# Nanobody mutants against a DUF3846 domain-containing protein

The nanobody covers a stretch of β-strand and neighbouring loops on its target, a bacterial DUF3846 domain-containing protein. This surface mixes acidic side chains, hydrophobic patches and exposed backbone, and the binder meets it with its CDR2 and CDR3 loops. All structures and outcomes here are model predictions, untested by experiment.

Target sequence: MTKALMIPTLTDQLPTIVEVNGLDGLQKAVEGFVEPVAGEDFTAWVNEEGKVKGMPFNPRADRFLHLAIPALSTWDCIVGPVIITGGADEDGEDTDISPELIERANEYLGLSLSL

Starting nanobody: QVQLVESGGGLVQAGGSLRLSCAASGRAISTYNVGWYRQAPGKQRELVAAISRTPFTIYGDFVKGRFTISRGNAKNTVYLQMNSLSVEDTAVYYCAANPGVRMSRKRLGEENEDYWGQGTQVTVSS

Every mutation is in the binder. Each mutant is compared with the parent, meaning the best design up to that point.

## 1. M103F

M103 in CDR3 forms a backbone hydrogen bond with target P36. Predicted binding under M103F is improved, and the mutant becomes the parent. F103 keeps the bond and also packs against P36, so the gain probably comes from an aromatic ring meeting the proline ring.

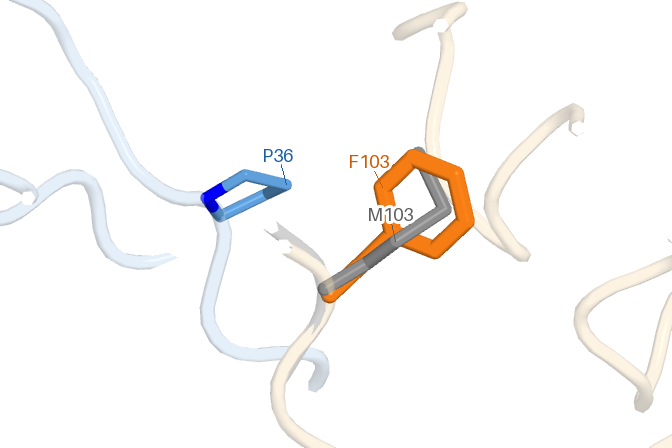
M103F beside target P36, with the old side chain gray, the new one orange and the target blue. Dashes in these pictures mark polar contacts in a single prediction; some don't hold up in repeat predictions, and the text doesn't count them.

## 2. V101F

V101 in CDR3 bonds backbone to backbone with target A38 and rests against I69 and L72. The computed verdict on V101F is reduced binding, so valine stays. F101 retains the bond and I69 but trades L72 for A71, and the binder shifts. The ring may be too bulky for this hydrophobic patch.

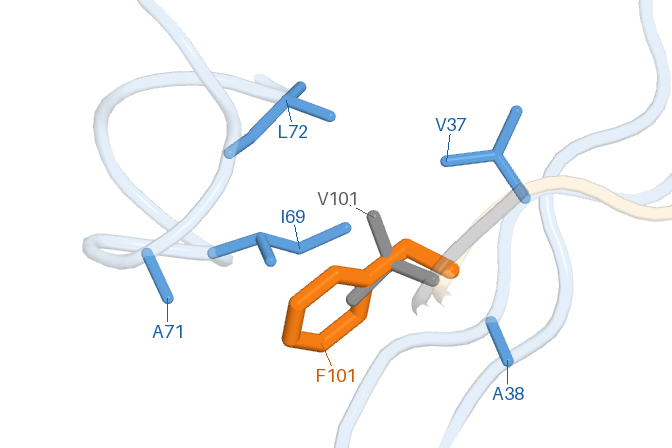
V101F among target V37, A38, I69, A71 and L72.

## 3. R102Y

R102 in CDR3 forms salt bridges with target E35 and D76, touches V37 and lies near the like-charged K51. Where R102Y is made, predicted affinity falls sharply, and the parent stands. The mutant cannot be placed reliably on the target, plausibly because neutral tyrosine replaces neither salt bridge.

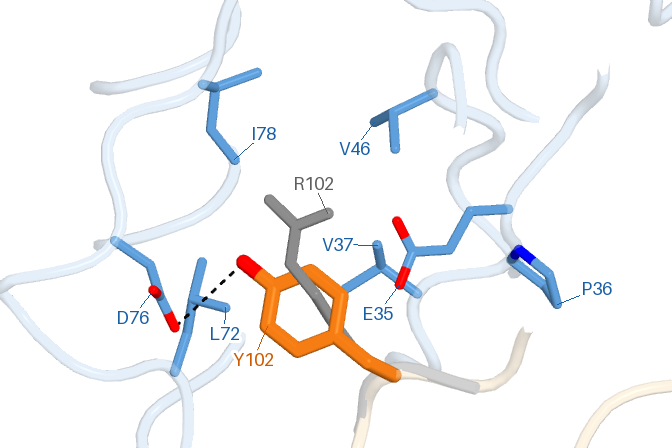
R102Y with target residues including E35, V37 and D76.

## 4. P55N

P55 in CDR2 lies against target G92, E93 and D94. With P55N, modelled binding improves, and the mutation is carried forward. N55 touches only G92, so the contacts do not explain the gain. Removing proline's backbone constraint may let the loop settle better.

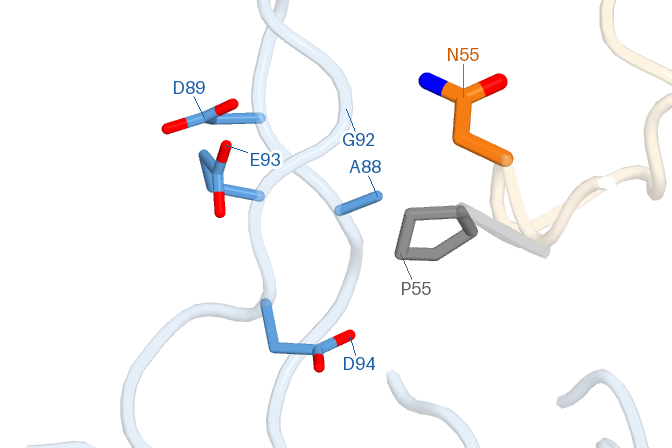
P55N beside target A88, D89, G92, E93 and D94.

## 5. T54F and F103N

T54 in CDR2 touches target A38 and T43, while binder F103 packs against and bonds to target P36. Together, T54F and F103N make predicted binding much weaker, and neither is kept. No dependable binding arrangement emerges. Crowding at 54, loss of the ring at 103, or both could be responsible.

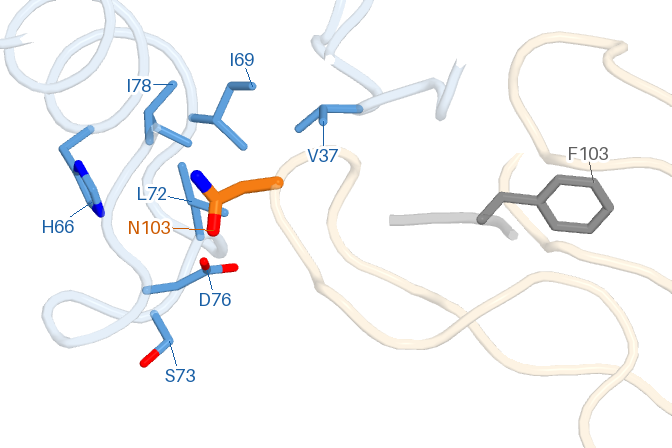
F103N laid onto the parent's pose, with target residues including V37, I69, L72 and D76.

## 6. R53Y

R53 in CDR2 rests against target A38. The R53Y mutant's binding is assessed as far weaker than the parent's in the prediction, so arginine stays. The mutant's position on the target is uncertain. The A38 contact hardly explains so large a loss, though arginine's flexibility or charge may matter.

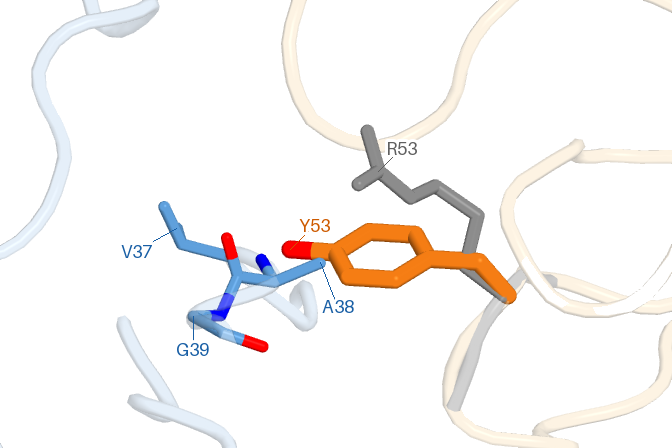
R53Y laid onto the parent's pose near target V37, A38 and G39.

## 7. V101I and R107Y

V101 contacts target A38, I69 and L72, and R107 in CDR3 forms a salt bridge with target E35. Predicted binding under V101I and R107Y is severely impaired, and the pair is dropped. I101 keeps valine's contacts and adds target V37 and A71, while Y107 only grazes E35. The lost salt bridge is the likelier cause, but neither mutation is tested alone.

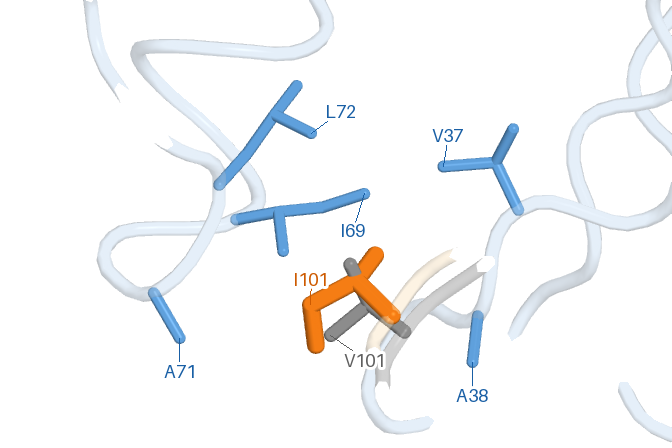
V101I among target V37, A38, I69, A71 and L72.

## 8. T54S and V101P

T54 sits against target A38 and T43, and binder V101 pairs with the A38 backbone beside target I69 and L72. The computed verdict on T54S with V101P is greatly reduced binding, leaving the parent in place. The complex has no trustworthy geometry. Proline lacks an amide hydrogen and could disrupt the backbone pairing, while serine gives up a methyl group that may aid packing.

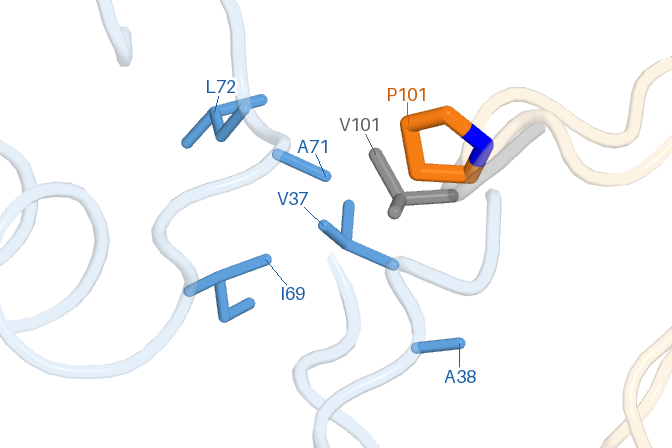
V101P laid onto the parent's pose among target V37, A38, I69, A71 and L72.

## 9. F103H and S104R

F103 lies on target P36, and its CDR3 neighbour S104 touches target E35. Where F103H and S104R are made, expected affinity drops steeply, and both are discarded. No reliable contacts can be assigned. Histidine may be too polar to replace phenylalanine, or arginine too large for position 104 despite the nearby acid.

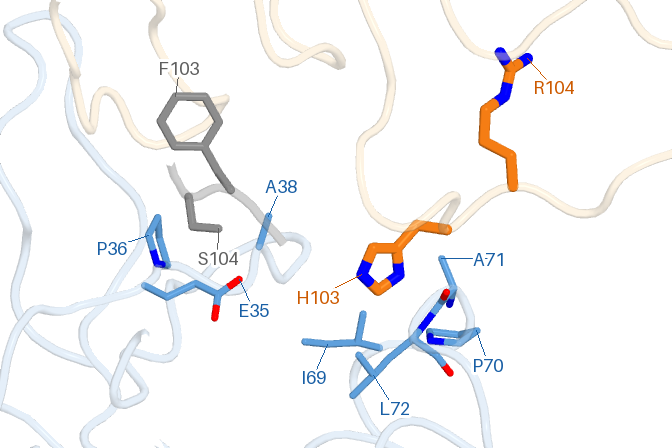
F103H and S104R laid onto the parent's pose, with target residues including E35, P36 and A38.

## 10. N55R and E113L

N55 touches target G92, while E113 in CDR3 has no lasting target contact. With N55R and E113L, predicted binding improves, and this mutant becomes the parent. R55 keeps G92, packs against target E90 and hydrogen bonds to its backbone, whereas L113 still has no steady partner. The longer reach of R55 is a plausible reason, but both mutations make the binder's net charge more positive opposite an acidic surface, and their effects cannot be separated.

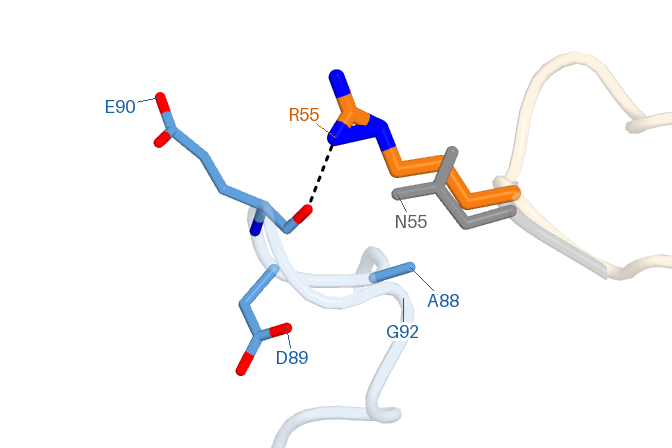
N55R beside target A88, D89, E90 and G92.

## 11. R105L and R107L

R105 in CDR3 has no steady partner on the target, whereas R107 pairs with target E35. R105L and R107L make modelled binding weaker, so both arginines remain. L105 stays unengaged and L107 merely brushes E35. Binder R102 also trades its packing against target E35 for V37, and binder V101 loses target A71. Losing the salt bridge and two positive charges probably contributes.

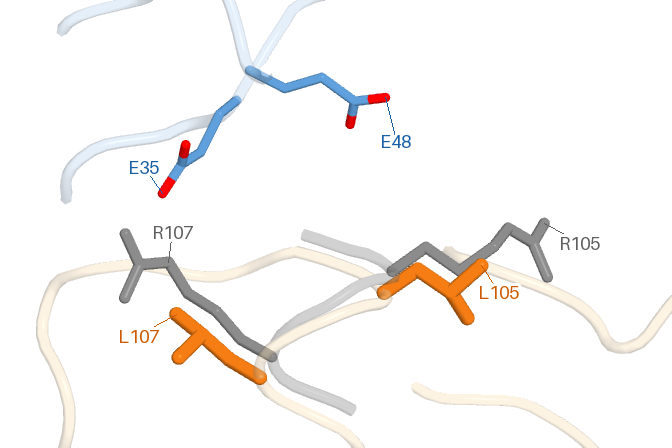
R107L and R105L with target E35 and E48.

## 12. S104M and R105L

S104 lies against target E35, and binder R105 makes no persistent contact. For the mutant carrying S104M and R105L, computed binding is far weaker than that of the parent, which is retained. The binder finds no convincing placement. Position 104 may have room only for a small side chain, although the lost charge at 105 could also count.

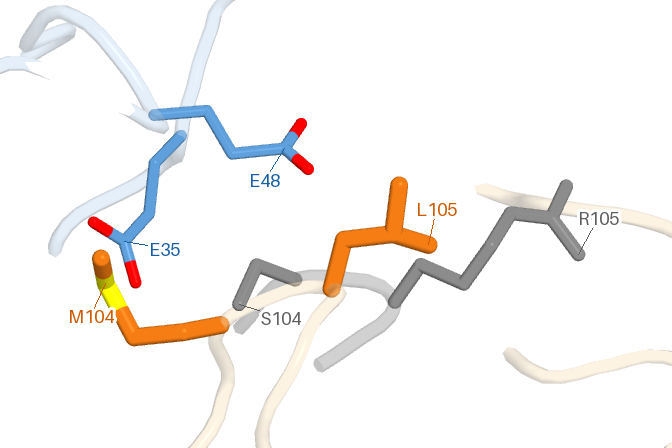
S104M and R105L laid onto the parent's pose near target E35 and E48.

## 13. R102F and R107Y

R102 and R107 both form salt bridges with target E35, and R102 makes another with target D76. Predicted binding under R102F and R107Y is heavily impaired, and neither is adopted. The complex is not reliably defined, likely because neutral rings leave these acids without their partners.

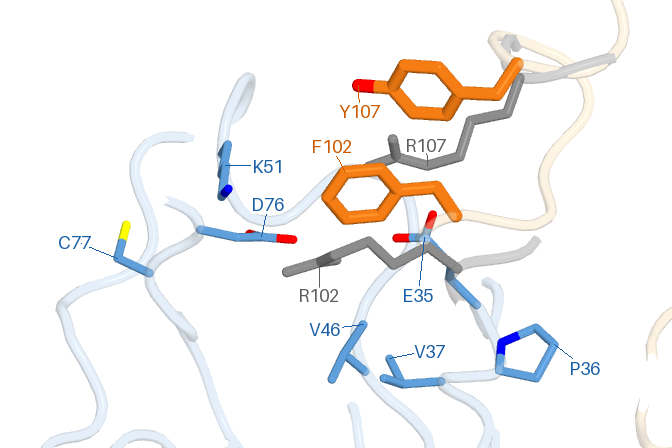
R102F and R107Y with target residues including E35, V37, K51 and D76.

## 14. R53F and R107H

R53 touches target A38, and binder R107 pairs with target E35. The modelled verdict on R53F with R107H is much reduced binding, so the parent is unchanged. The new contacts are uncertain. An aromatic ring may again suit position 53 poorly, and a mostly neutral histidine is unlikely to sustain the salt bridge.

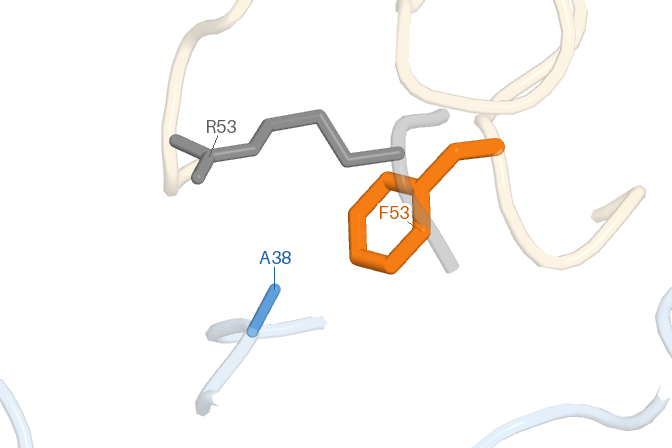
R53F beside target A38.

## 15. F103L

F103 meets target P36 through both packing and a backbone hydrogen bond. Where F103L is made, predicted affinity plunges, and phenylalanine stays. The mutant has no well-supported binding mode. Hydrophobicity alone seems insufficient: branched leucine may fit poorly where a flat phenyl ring or flexible methionine is accommodated.

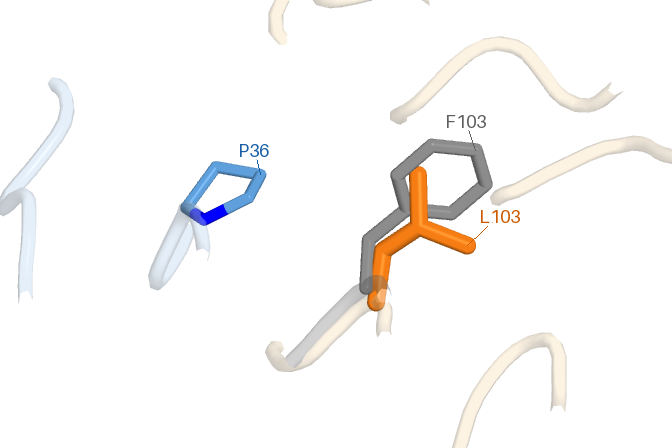
F103L beside target P36.

## 16. S52F

S52 in CDR2 makes no steady contact with the target. With S52F, computed binding weakens greatly, and the mutation is dropped. F52 and binder T54 now touch target P36, while binder F103 loses both its packing and its backbone bond there. Binder R107 loses its salt bridge to target E35, although binder K106 gains one to target E49 and R102 reaches target V37. The new ring appears to displace more valuable CDR3 contacts.

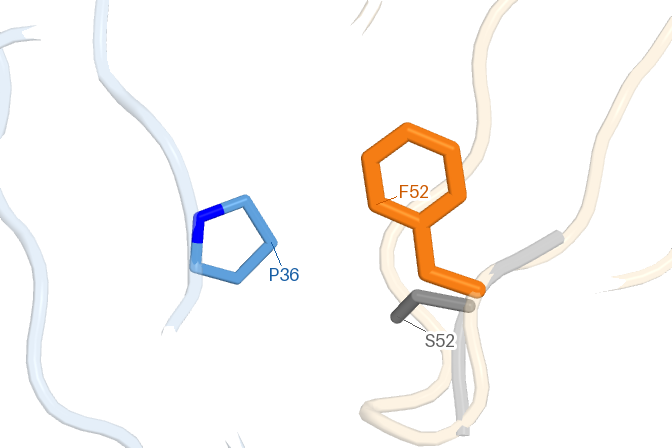
S52F beside target P36.

## 17. T54I and R105Y

T54 contacts target A38 and T43, while binder R105 has no lasting partner. T54I and R105Y make expected binding far weaker, and neither is carried forward. I54 keeps T43 but leaves A38 for target P36 and W45, and Y105 just skims target E48. Binder R102 gains target V37, but V101 loses target A71 and F103 stops packing against P36. Competition for P36 may again be at work, though R105Y could share the blame.

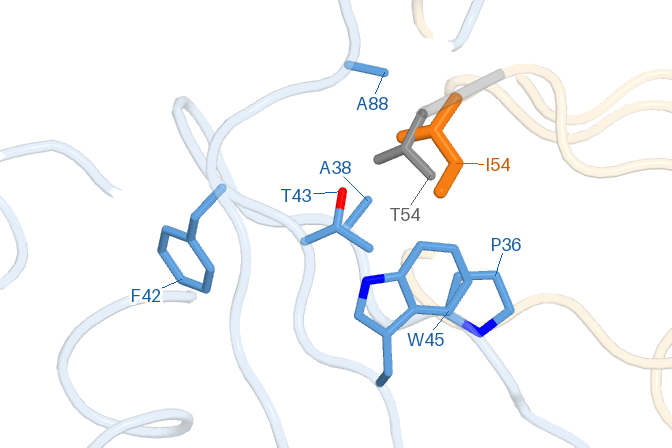
T54I with target residues including P36, A38, T43 and W45.

## 18. T54Y and R105K

T54 rests on target A38 and T43, and binder R105 is free of steady contacts. With T54Y and R105K together, the mutant's predicted binding is far weaker than the parent's, and the pair is set aside. Its placement is unresolved. Since lysine preserves the charge at 105, tyrosine's bulk is the more likely cause, although it is not isolated.

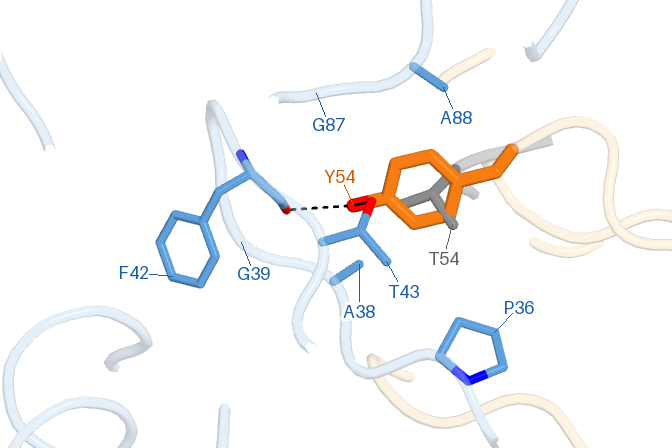
T54Y with target residues including P36, A38, F42 and T43.

## The best design and what the target wants

The best design is the mutant from section 10, which differs from the start by P55R, M103F and E113L. It is predicted to bind far better than the starting nanobody, and its interface is modelled with confidence.

Final nanobody: QVQLVESGGGLVQAGGSLRLSCAASGRAISTYNVGWYRQAPGKQRELVAAISRTRFTIYGDFVKGRFTISRGNAKNTVYLQMNSLSVEDTAVYYCAANPGVRFSRKRLGEENLDYWGQGTQVTVSS

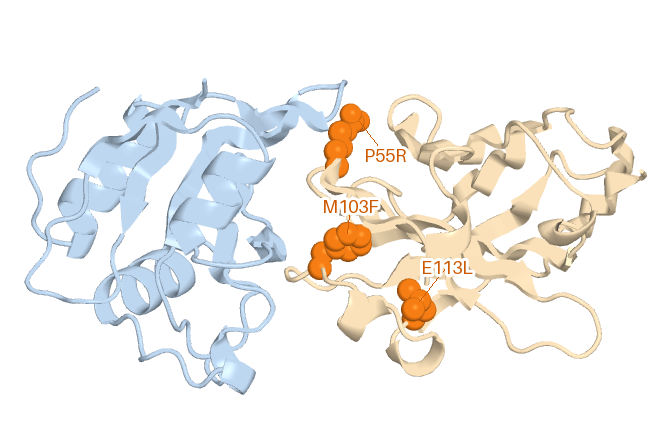
The final complex, with the target pale blue, the binder pale orange and side chains that differ from the start as orange spheres.

The predictions favor a CDR3 whose backbone, at positions 101 and 103, hydrogen bonds to target A38 and P36. They prefer a compact hydrophobic side chain such as valine at 101, against target I69 and L72, and phenylalanine at 103, against P36. Arginines at binder 102 and 107 complement target E35, with R102 also reaching target D76.

In CDR2, the favored design keeps R53 against target A38, a small T54 against target T43, and R55 reaching target E90. Binder F56 covers target V34, P36 and W45, but is never varied.

The predictions disfavor aromatic replacements at binder positions 52, 53, 101 and 102, and leucine at 103. Enlarging 54 or 104 and removing the charge at 107 also look costly, though that evidence comes only from double mutants. Added contacts seem to offer little when they disturb the packing on target P36 or the salt bridges to E35.